# Substitutions in a minibinder for a phage tail assembly chaperone

Target, the phage tail assembly chaperone TAC from Lactobacillaceae: MSKVLGFKSFTLPINGKDEKFSFNMRFSELLDEFVKGTNNGITFEVGLKMVMSKLIMEESPIALRDILLVANHAVGGKLTVKTLNDYFEEDGTDLDALSQMVITNLEETRFTSKVVAAVQKQAAAQ

Starting binder, 90 residues: SQAEKRALKARMIELANELIEVAKPLSKENEKKAKKILKKVEDAPEDSNDQEEKSNLLFKLETIKAALPPQYQKLSDQIDEVAIEIDKAQ

The predicted pose of the binder on its target:
Amino acid sequence: MSKVLGFKSFTLPINGKDEKFSFNMRFSELLDEFVKGTNNGITFEVGLKMVMSKLIMEESPIALRDILLVANHAVGGKLTVKTLNDYFEEDGTDLDALSQMVITNLEETRFTSKVVAAVQKQAAAQ
Amino acid sequence: SQAEKRALKARMIELANELIEVAKPLSKENEKKAKKILKKVEDAPEDSNDQEEKSNLLFKLETIKAALPPQYQKLSDQIDEVAIEIDKAQ
């Protein structure tokens, strides 16, 4: 069976605008910059695993927010932590559904799929 | 207005210098990032409307903020305030 993963993308309605997000090559570059800036001296793969573990095992809304921030900037967006925090606080925002959608997209994205699968396997063993 | 853009530039330069000093004992990567912010702000025309540069600047500020220890909450708040002003500017 051939399994060729692509790069997933989606939109979210934030402040009355359909903001775009993508797990493309630029996302990988920006995520690398993000994890190195917040976890000094680590490799991308280690940093990615840390972020995925926070998202999946800790159910961290901060990890979810940071992933969305990076994915938005990957397509030239300019969302901020403040705007995403406000979005997360809106009554209509289902964080569990949003988190699951993001995890599913990362599972199906070439550069993140192996790390996500590894973290999910670890979480299931608990 | 040009006066508002000039004030924002001055505020960003002040913030970047503070971020450099705070980052020095904490993170060489964030010190370098803060120096890059300072250079970009100083070199940019005051009436620039480069949305890609604004997005890159905002991203760098967010990554520095994420690395700040909790005792720097006031500085984190200042980053948020400046980020709002950058986002509003045209």
């Amino acid at each position: 069976m051939s399994k060729v993963l692509g790069f997933k993308s989606f939109t979210l309605p934030i402040n009355g605008k359909d903001e775009k997000f993508s797990f493309n090559m630029r996302f990988s570059e920006l995520l690398d910059e993000f994890v190195k800036g917040t976890n000094n001296g680590i490799t991308f793969e280690v940093g990615l695993k840390m972020v995925m573990s926070k998202l999946i095992m800790e159910e961290s809304p901060i990890a979810l927010r940071d992933i969305l921030l990076v994915a938005n900037h990957a397509v030239g967006g300019k969302l901020t932590v403040k705007t995403l925090n406000d979005y997360f606080e809106e009554d209509g925002t289902d964080l569990d559904a949003l988190s699951q959608m993001v995890i599913t997209n990362l599972e199906e994205t070439r550069f993140t799929s192996k790390v996500v699968a590894a973290v999910q396997k670890q979480a299931a063993a608990q | 207005s040009q006066a508002e853009k000039r004030a924002l530039k001055a505020r960003m330069i002040e913030l970047a210098n503070e971020l450099i000093e705070v980052a020095k004992p904490l993170s060489k990567e964030n010190e370098k990032k803060a120096k890059k912010i300072l250079k970009k702000v100083e070199d940019a025309p005051e009436d620039s409307n480069d949305q890609e540069e604004k997005s890159n600047l905002l991203f760098k500020l967010e990554t520095i903020k994420a690395a700040l220890p909790p005792q720097y909450q006031k500085l984190s708040d200042q980053i948020d305030e400046v980020a709002i002003e950058i986002d509003k500017a045209q």

The target site spans helical residues from Arg26 to Thr38 and from Leu69 to His73, the Gly76 to Thr80 loop, and a helix beginning at Val81. All structures and binding effects here come from a model, without experimental testing.

The starting binder has no reliable bound position. Each step modifies, and is compared with, the best design so far. Residues are the binder's unless marked as the target's.

## Ser55 to Asp

Changing Ser55 to Asp in helix 3 leaves predicted binding about level. Neither version docks convincingly, so contacts offer no explanation. Ser55 stays.

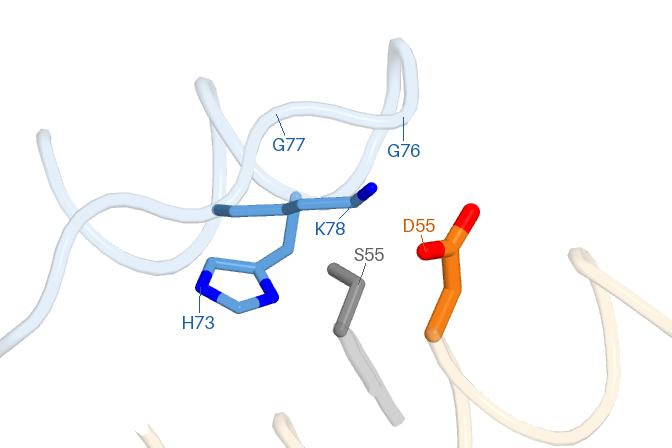
Ser55 to Asp near target His73, Gly76, Gly77 and Lys78, with the old side chain gray, the new orange and target residues blue. Throughout, dashed lines are the polar contacts of just the one model drawn; the text goes by what most predictions agree on, which may be fewer bonds.

## Ala67 to Glu

Ala67 to Glu, also in helix 3, gives a predicted loss. Placement remains uncertain, leaving the cause unclear, and the substitution is dropped.

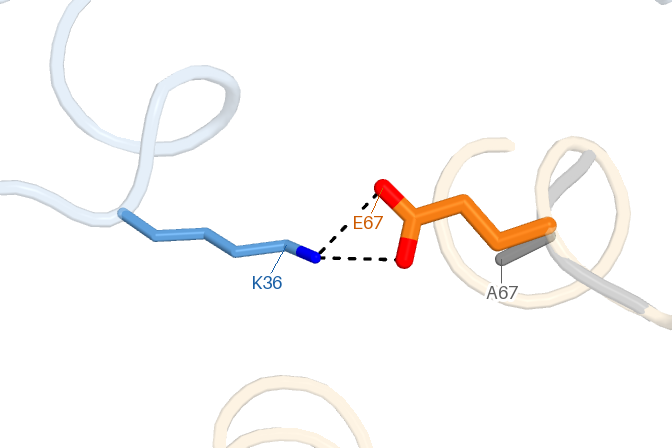
Ala67 to Glu near target Lys36, with the old binder overlaid on the new pose.

## Gln51 to Asp

With Gln51 to Asp in helix 3, the design is expected to be a much stronger binder. It now docks credibly, and Asp51 forms a salt bridge with target Lys78. This charge pairing, unavailable to neutral glutamine, probably helps position the helix. Asp51 is carried forward.

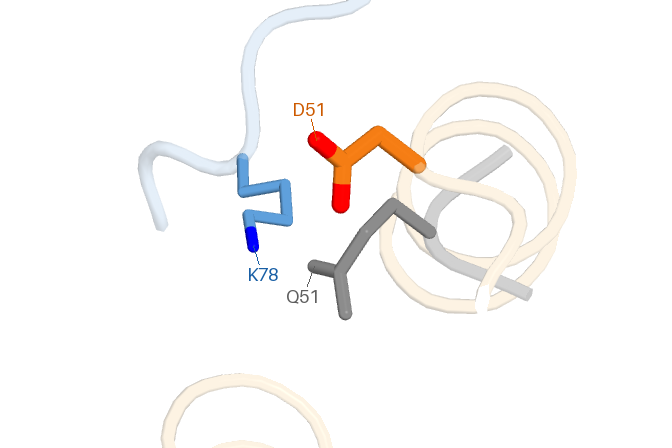
Gln51 to Asp beside target Lys78.

## Ser27 to Asn and Glu62 to Tyr

Ser27 to Asn, in a loop, and Glu62 to Tyr, in helix 3, bring a large predicted loss. Ser27 only grazed the target, whereas Glu62 lay against target Thr80 and Val81 and hydrogen-bonded to the latter's backbone. Reliable docking disappears, perhaps because a bulky ring fits poorly there, though the effects cannot be separated. Both are discarded.

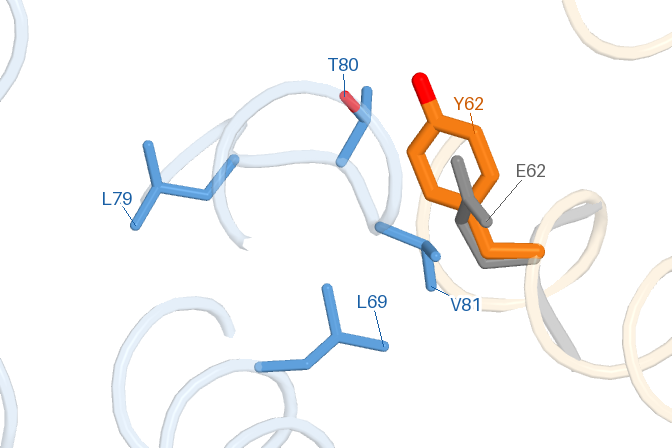
Glu62 to Tyr near target Leu69, Leu79, Thr80 and Val81, overlaid on the earlier pose.

## Ala16 to Leu, Asn56 to Asp and Leu57 to Thr

With Ala16 to Leu in helix 1, plus Asn56 to Asp and Leu57 to Thr in helix 3, the modelled interface improves greatly. Position 56 trades a hydrogen bond to target Arg26 for a salt bridge. Leu58 gains packing against target His73 and Thr80, and Glu62 against target Leu69, while Asn30 loses a hydrogen bond to the target Gly37 backbone.

Positions 16 and 57 make no lasting contact, so the charge pair is a plausible but unproven cause. All three substitutions are kept.

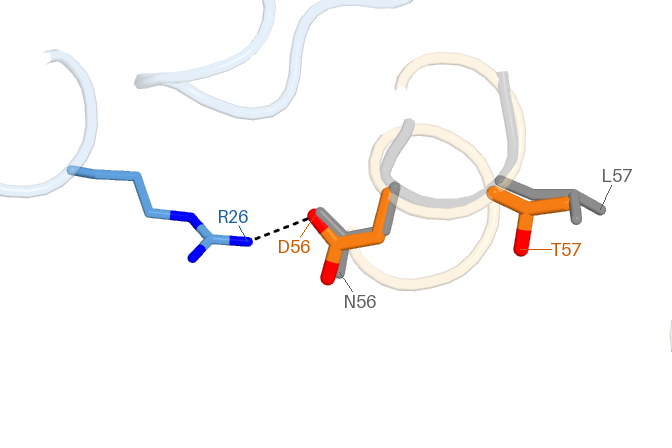
Asn56 to Asp and Leu57 to Thr near target Arg26.

## Leu58 to Tyr and Glu81 to Gln

Leu58 to Tyr in helix 3 and Glu81 to Gln in helix 4 yield a much weaker predicted binder. Leu58 rested on target His73, Lys78 and Thr80; tyrosine reaches only the lysine. Position 81 loses touch with target Lys82.

The binder shifts, breaking the Asp51 salt bridge and Ser55's hydrogen bonds to target His73, and bringing Asp56 near the like-charged target Glu33. The larger ring may force this movement. Neither substitution is kept.

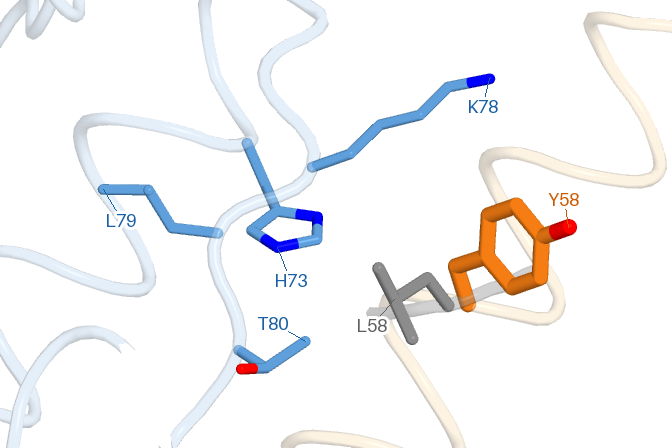
Leu58 to Tyr beside target His73, Lys78, Leu79 and Thr80.

## Asp87 to Asn

Predicted binding is essentially unchanged by Asp87 to Asn in helix 4. A hydrogen bond replaces the salt bridge to target Lys78, and packing persists. The charge appears dispensable, perhaps because Asp51 also pairs with this lysine. Asp87 remains.

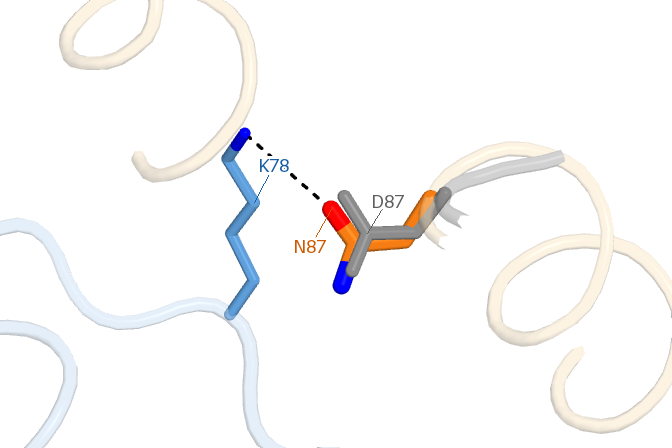
Asp87 to Asn beside target Lys78.

## Lys60 to Gly and Glu62 to Asn

The modelled interface deteriorates sharply with Lys60 to Gly and Glu62 to Asn in helix 3. Asn62 hydrogen-bonds to target His73 and the target Leu79 and Val81 backbones, but both it and Leu58 lose packing on target Thr80, and Leu58 also leaves target His73. Lys60 only brushed target Glu33, yet glycine could destabilize the helix. Both are dropped.

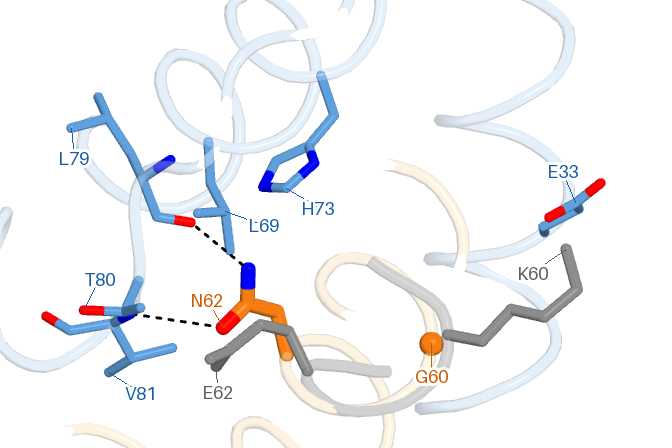
Glu62 to Asn and Lys60 to Gly with target Glu33, Leu69, His73, Leu79, Thr80 and Val81.

## Phe59 to Leu, Asp80 to Asn and Asp87 to Leu

A large predicted loss follows Phe59 to Leu in helix 3 with Asp80 to Asn and Asp87 to Leu in helix 4. Phe59 nestled among target Leu30, Glu33, Phe34, Val70 and His73, Asp80 hydrogen-bonded to the target Lys82 backbone, and Asp87 paired with target Lys78. Disturbing them together leaves no dependable placement, and the variant is discarded.

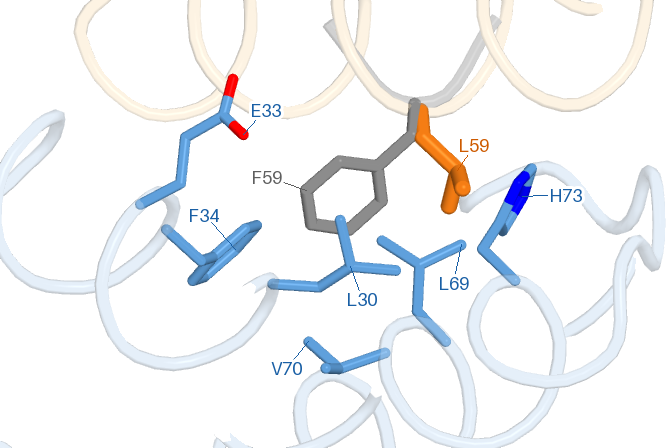
Phe59 to Leu among target Leu30, Glu33, Phe34, Leu69, Val70 and His73, overlaid on the earlier pose.

## Asp80 to Tyr

Asp80 to Tyr alone is expected to make a far weaker binder. Tyrosine loses aspartate's packing on target Thr80 and Lys82 and its backbone hydrogen bond, while Leu58 and Glu81 also lose packing. A compact hydrogen-bond acceptor seems to suit this helix end better. Asp80 stays.

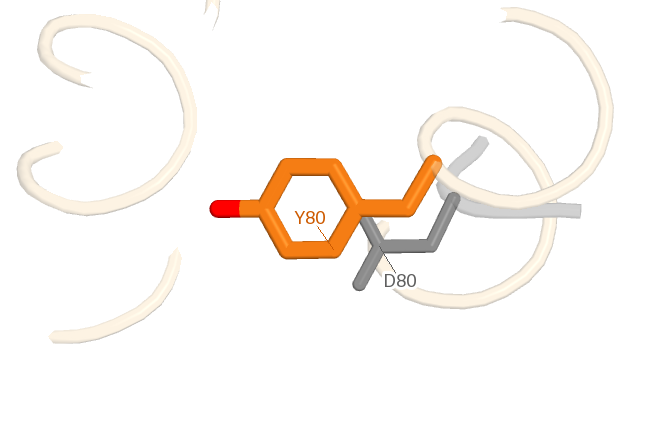
Asp80 to Tyr, with the old binder overlaid on the new pose and no target residue close enough to draw.

## Lys60 to Gln and Asp87 to Asn

Lys60 to Gln with Asp87 to Asn makes little predicted difference. Gln60 still skims target Glu33 and Asn87 again hydrogen-bonds to target Lys78, although Thr63 leaves target Phe34. Neither original charge seems essential, but the pair is not adopted.

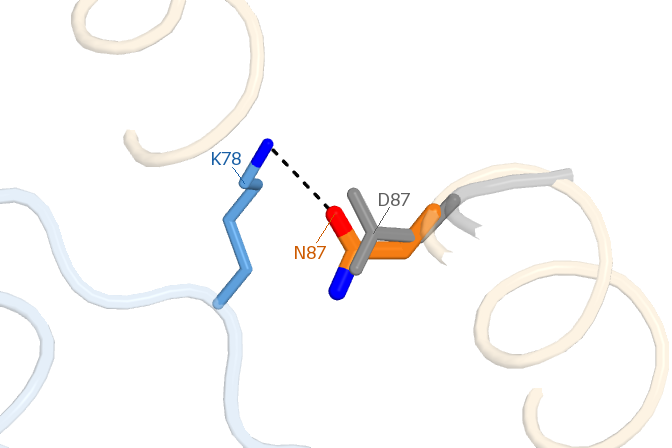
Asp87 to Asn next to target Lys78.

## Ala23 to Leu and Lys65 to Met

Ala23 to Leu in helix 1 and Lys65 to Met in helix 3 produce a predicted gain. Neither position steadily touches the target. Elsewhere, Thr63 gains packing on target Gly37, and Glu62 leaves target Leu69 and regains its hydrogen bond to the target Val81 backbone. The hydrophobic replacements may act indirectly through the binder's own packing. Both are carried forward.

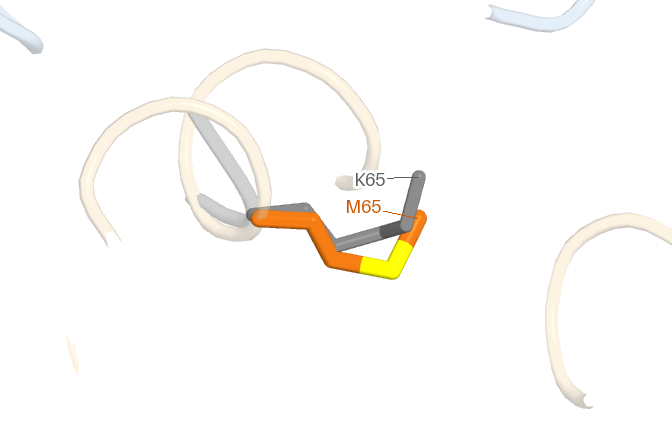
Lys65 to Met, with no target residue close enough to draw.

## Ala66 to Gly and Asp80 to Glu

With Ala66 to Gly in helix 3 and Asp80 to Glu, the modelled interface deteriorates. Glu80 preserves aspartate's contacts, whereas Gly66 loses packing on target Phe34 and merely grazes target Thr38. The missing methyl group is therefore the likelier cause. Both are dropped.

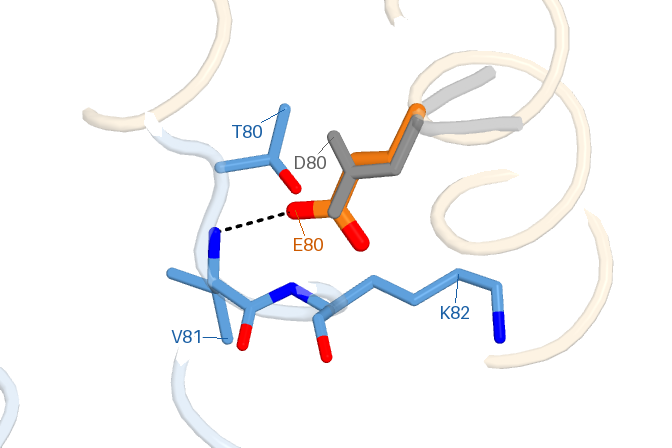
Asp80 to Glu beside target Thr80, Val81 and Lys82.

## Glu81 to Lys and Asp87 to Glu

Glu81 to Lys with Asp87 to Glu leaves expected binding much the same. Glu87 retains the salt bridge to target Lys78, and position 81 still leans on target Lys82 despite its reversed charge, suggesting little charge preference there. Neither is adopted.

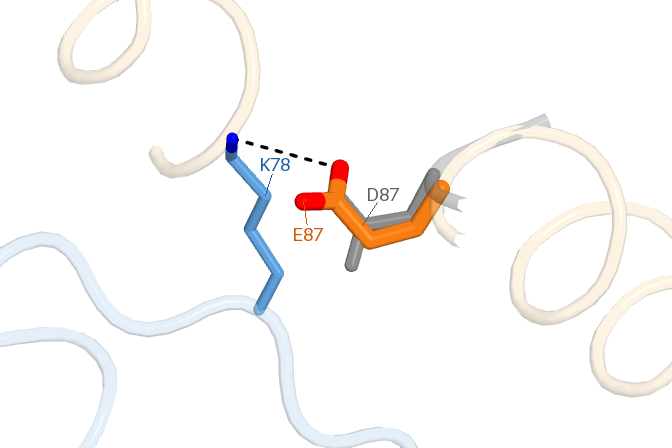
Asp87 to Glu beside target Lys78.

## Thr63 to Val, Ile84 to Val and Gln90 to Phe

No clear predicted change follows Thr63 to Val in helix 3, Ile84 to Val in helix 4 and Gln90 to Phe at the terminus. Val63, shaped like threonine, still packs against target Phe34 and Gly37, so the hydroxyl appears unnecessary. Position 84 stays marginal and position 90 uninvolved. Although Glu81 gains a salt bridge to target Lys82, the best design so far stands.

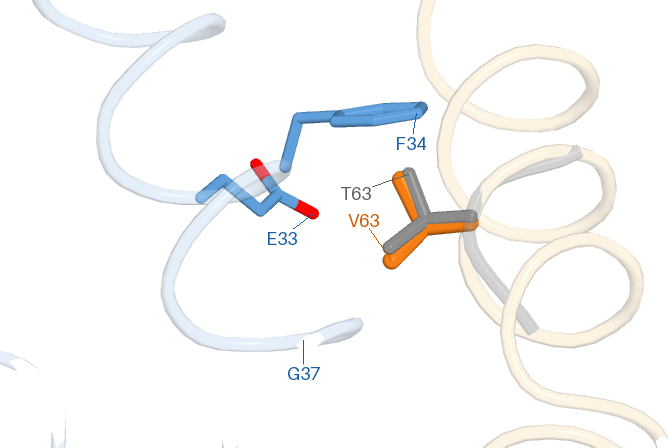
Thr63 to Val near target Glu33, Phe34 and Gly37.

## Ser55 to Thr, Asp80 to Val and Asp87 to Tyr

Combining Ser55 to Thr, Asp80 to Val and Asp87 to Tyr gives a much weaker predicted binder. Ser55 sat against target Gly76 and hydrogen-bonded to target His73 and the target Gly77 backbone. An added methyl may crowd this loop, but both helix 4 carboxylates also disappear. Docking becomes unreliable, and the variant is discarded.

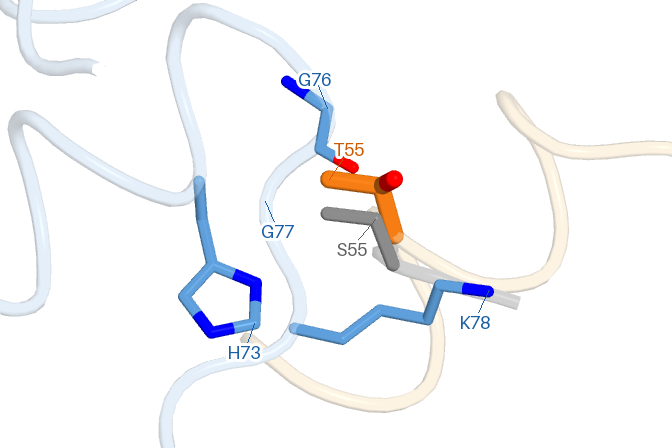
Ser55 to Thr near target His73, Gly76, Gly77 and Lys78, overlaid on the earlier pose.

## Lys54 to Arg

Lys54 to Arg in helix 3 is roughly neutral for predicted binding. Lysine just reached target Lys78; arginine places a positive charge close to it, without evident penalty. Lys54 remains.

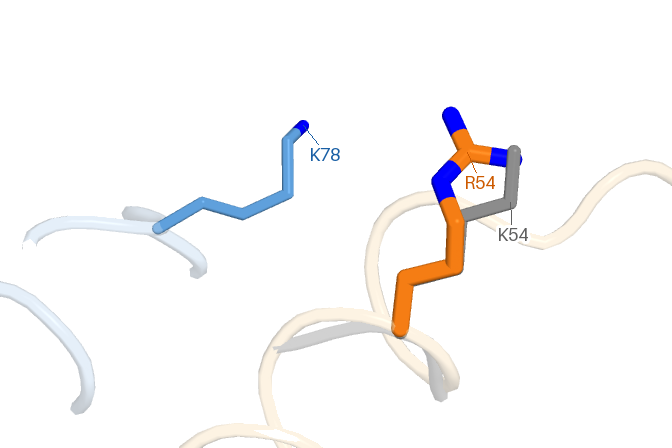
Lys54 to Arg near target Lys78.

## Phe59 to Leu, Asp80 to Tyr and Ile84 to His

The modelled interface deteriorates markedly with Phe59 to Leu, Asp80 to Tyr and Ile84 to His. The smaller Leu59 no longer reaches target Glu33, Phe34 or Val70. Tyr80 touches the target this time but lacks the backbone hydrogen bond, and His84 stays peripheral. Because Tyr80 alone already caused a large predicted loss, leucine's share is uncertain. None is kept.

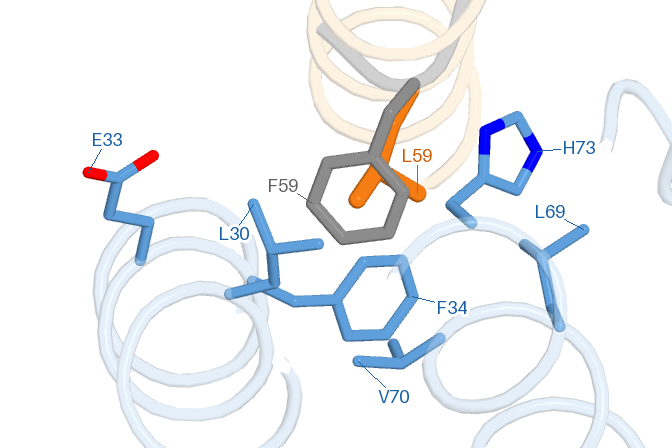
Phe59 to Leu among target Leu30, Glu33, Phe34, Leu69, Val70 and His73.

## Asp51 to Ile, Glu62 to Arg and Asp87 to Ser

Asp51 to Ile, Glu62 to Arg and Asp87 to Ser together cause a large predicted loss. Target Lys78 loses its acidic partners, and a positive side chain replaces the acceptor facing the target Val81 backbone. Either could explain why the binder no longer docks reliably. The variant is dropped.

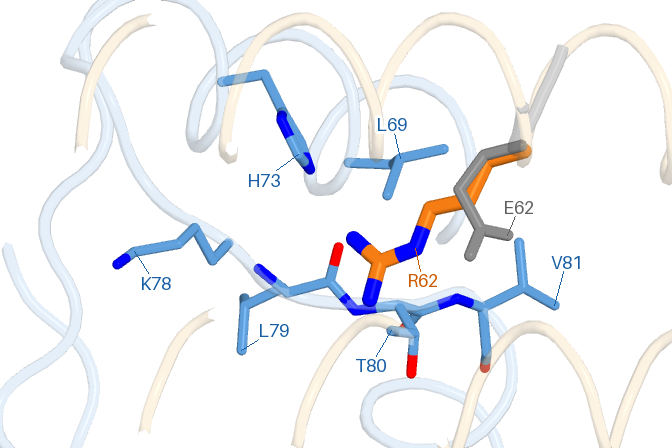
Glu62 to Arg near target Leu69, His73, Lys78, Leu79, Thr80 and Val81, overlaid on the earlier pose.

## What the predictions favor

The best design carries Leu16, Leu23, Asp51, Asp56, Thr57 and Met65. It has a confidently modelled interface and is expected to bind much more strongly than the starting binder.

Final sequence: SQAEKRALKARMIELLNELIEVLKPLSKENEKKAKKILKKVEDAPEDSNDDEEKSDTLFKLETIMAALPPQYQKLSDQIDEVAIEIDKAQ

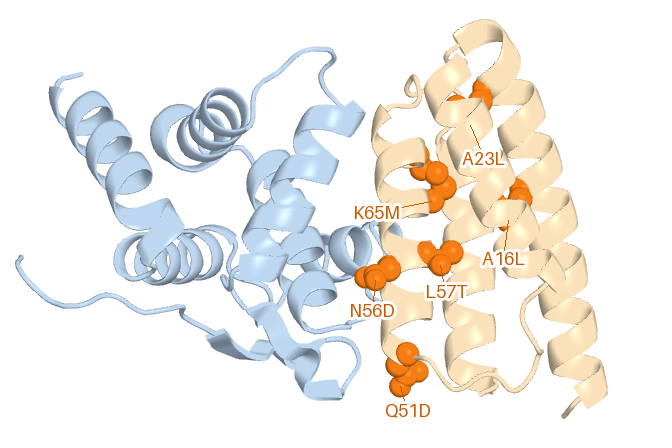
The final complex, with the target pale blue, the binder pale orange and side chains that differ from the start as orange spheres.

The predictions favor acidic residues at 51 and 56, facing target Lys78 and Arg26, with the clearest evidence for Asp51. Position 87 accepts Asp, Glu or Asn. Helix 3 supplies the central packing: aromatic Phe59 between the target helices, Leu58 against the loop, and compact Thr or Val at 63 and Ala66 against target Phe34. Small, polar Ser55 and the carboxylates of Glu62 and Asp80 hydrogen-bond to the target backbone.

The predictions disfavor tyrosine at 80. Less certainly, since these substitutions came in combinations, they argue against bulky residues at 58 and 62, a smaller residue at 59, glycine in helix 3, and leaving target Lys78 without an acidic partner.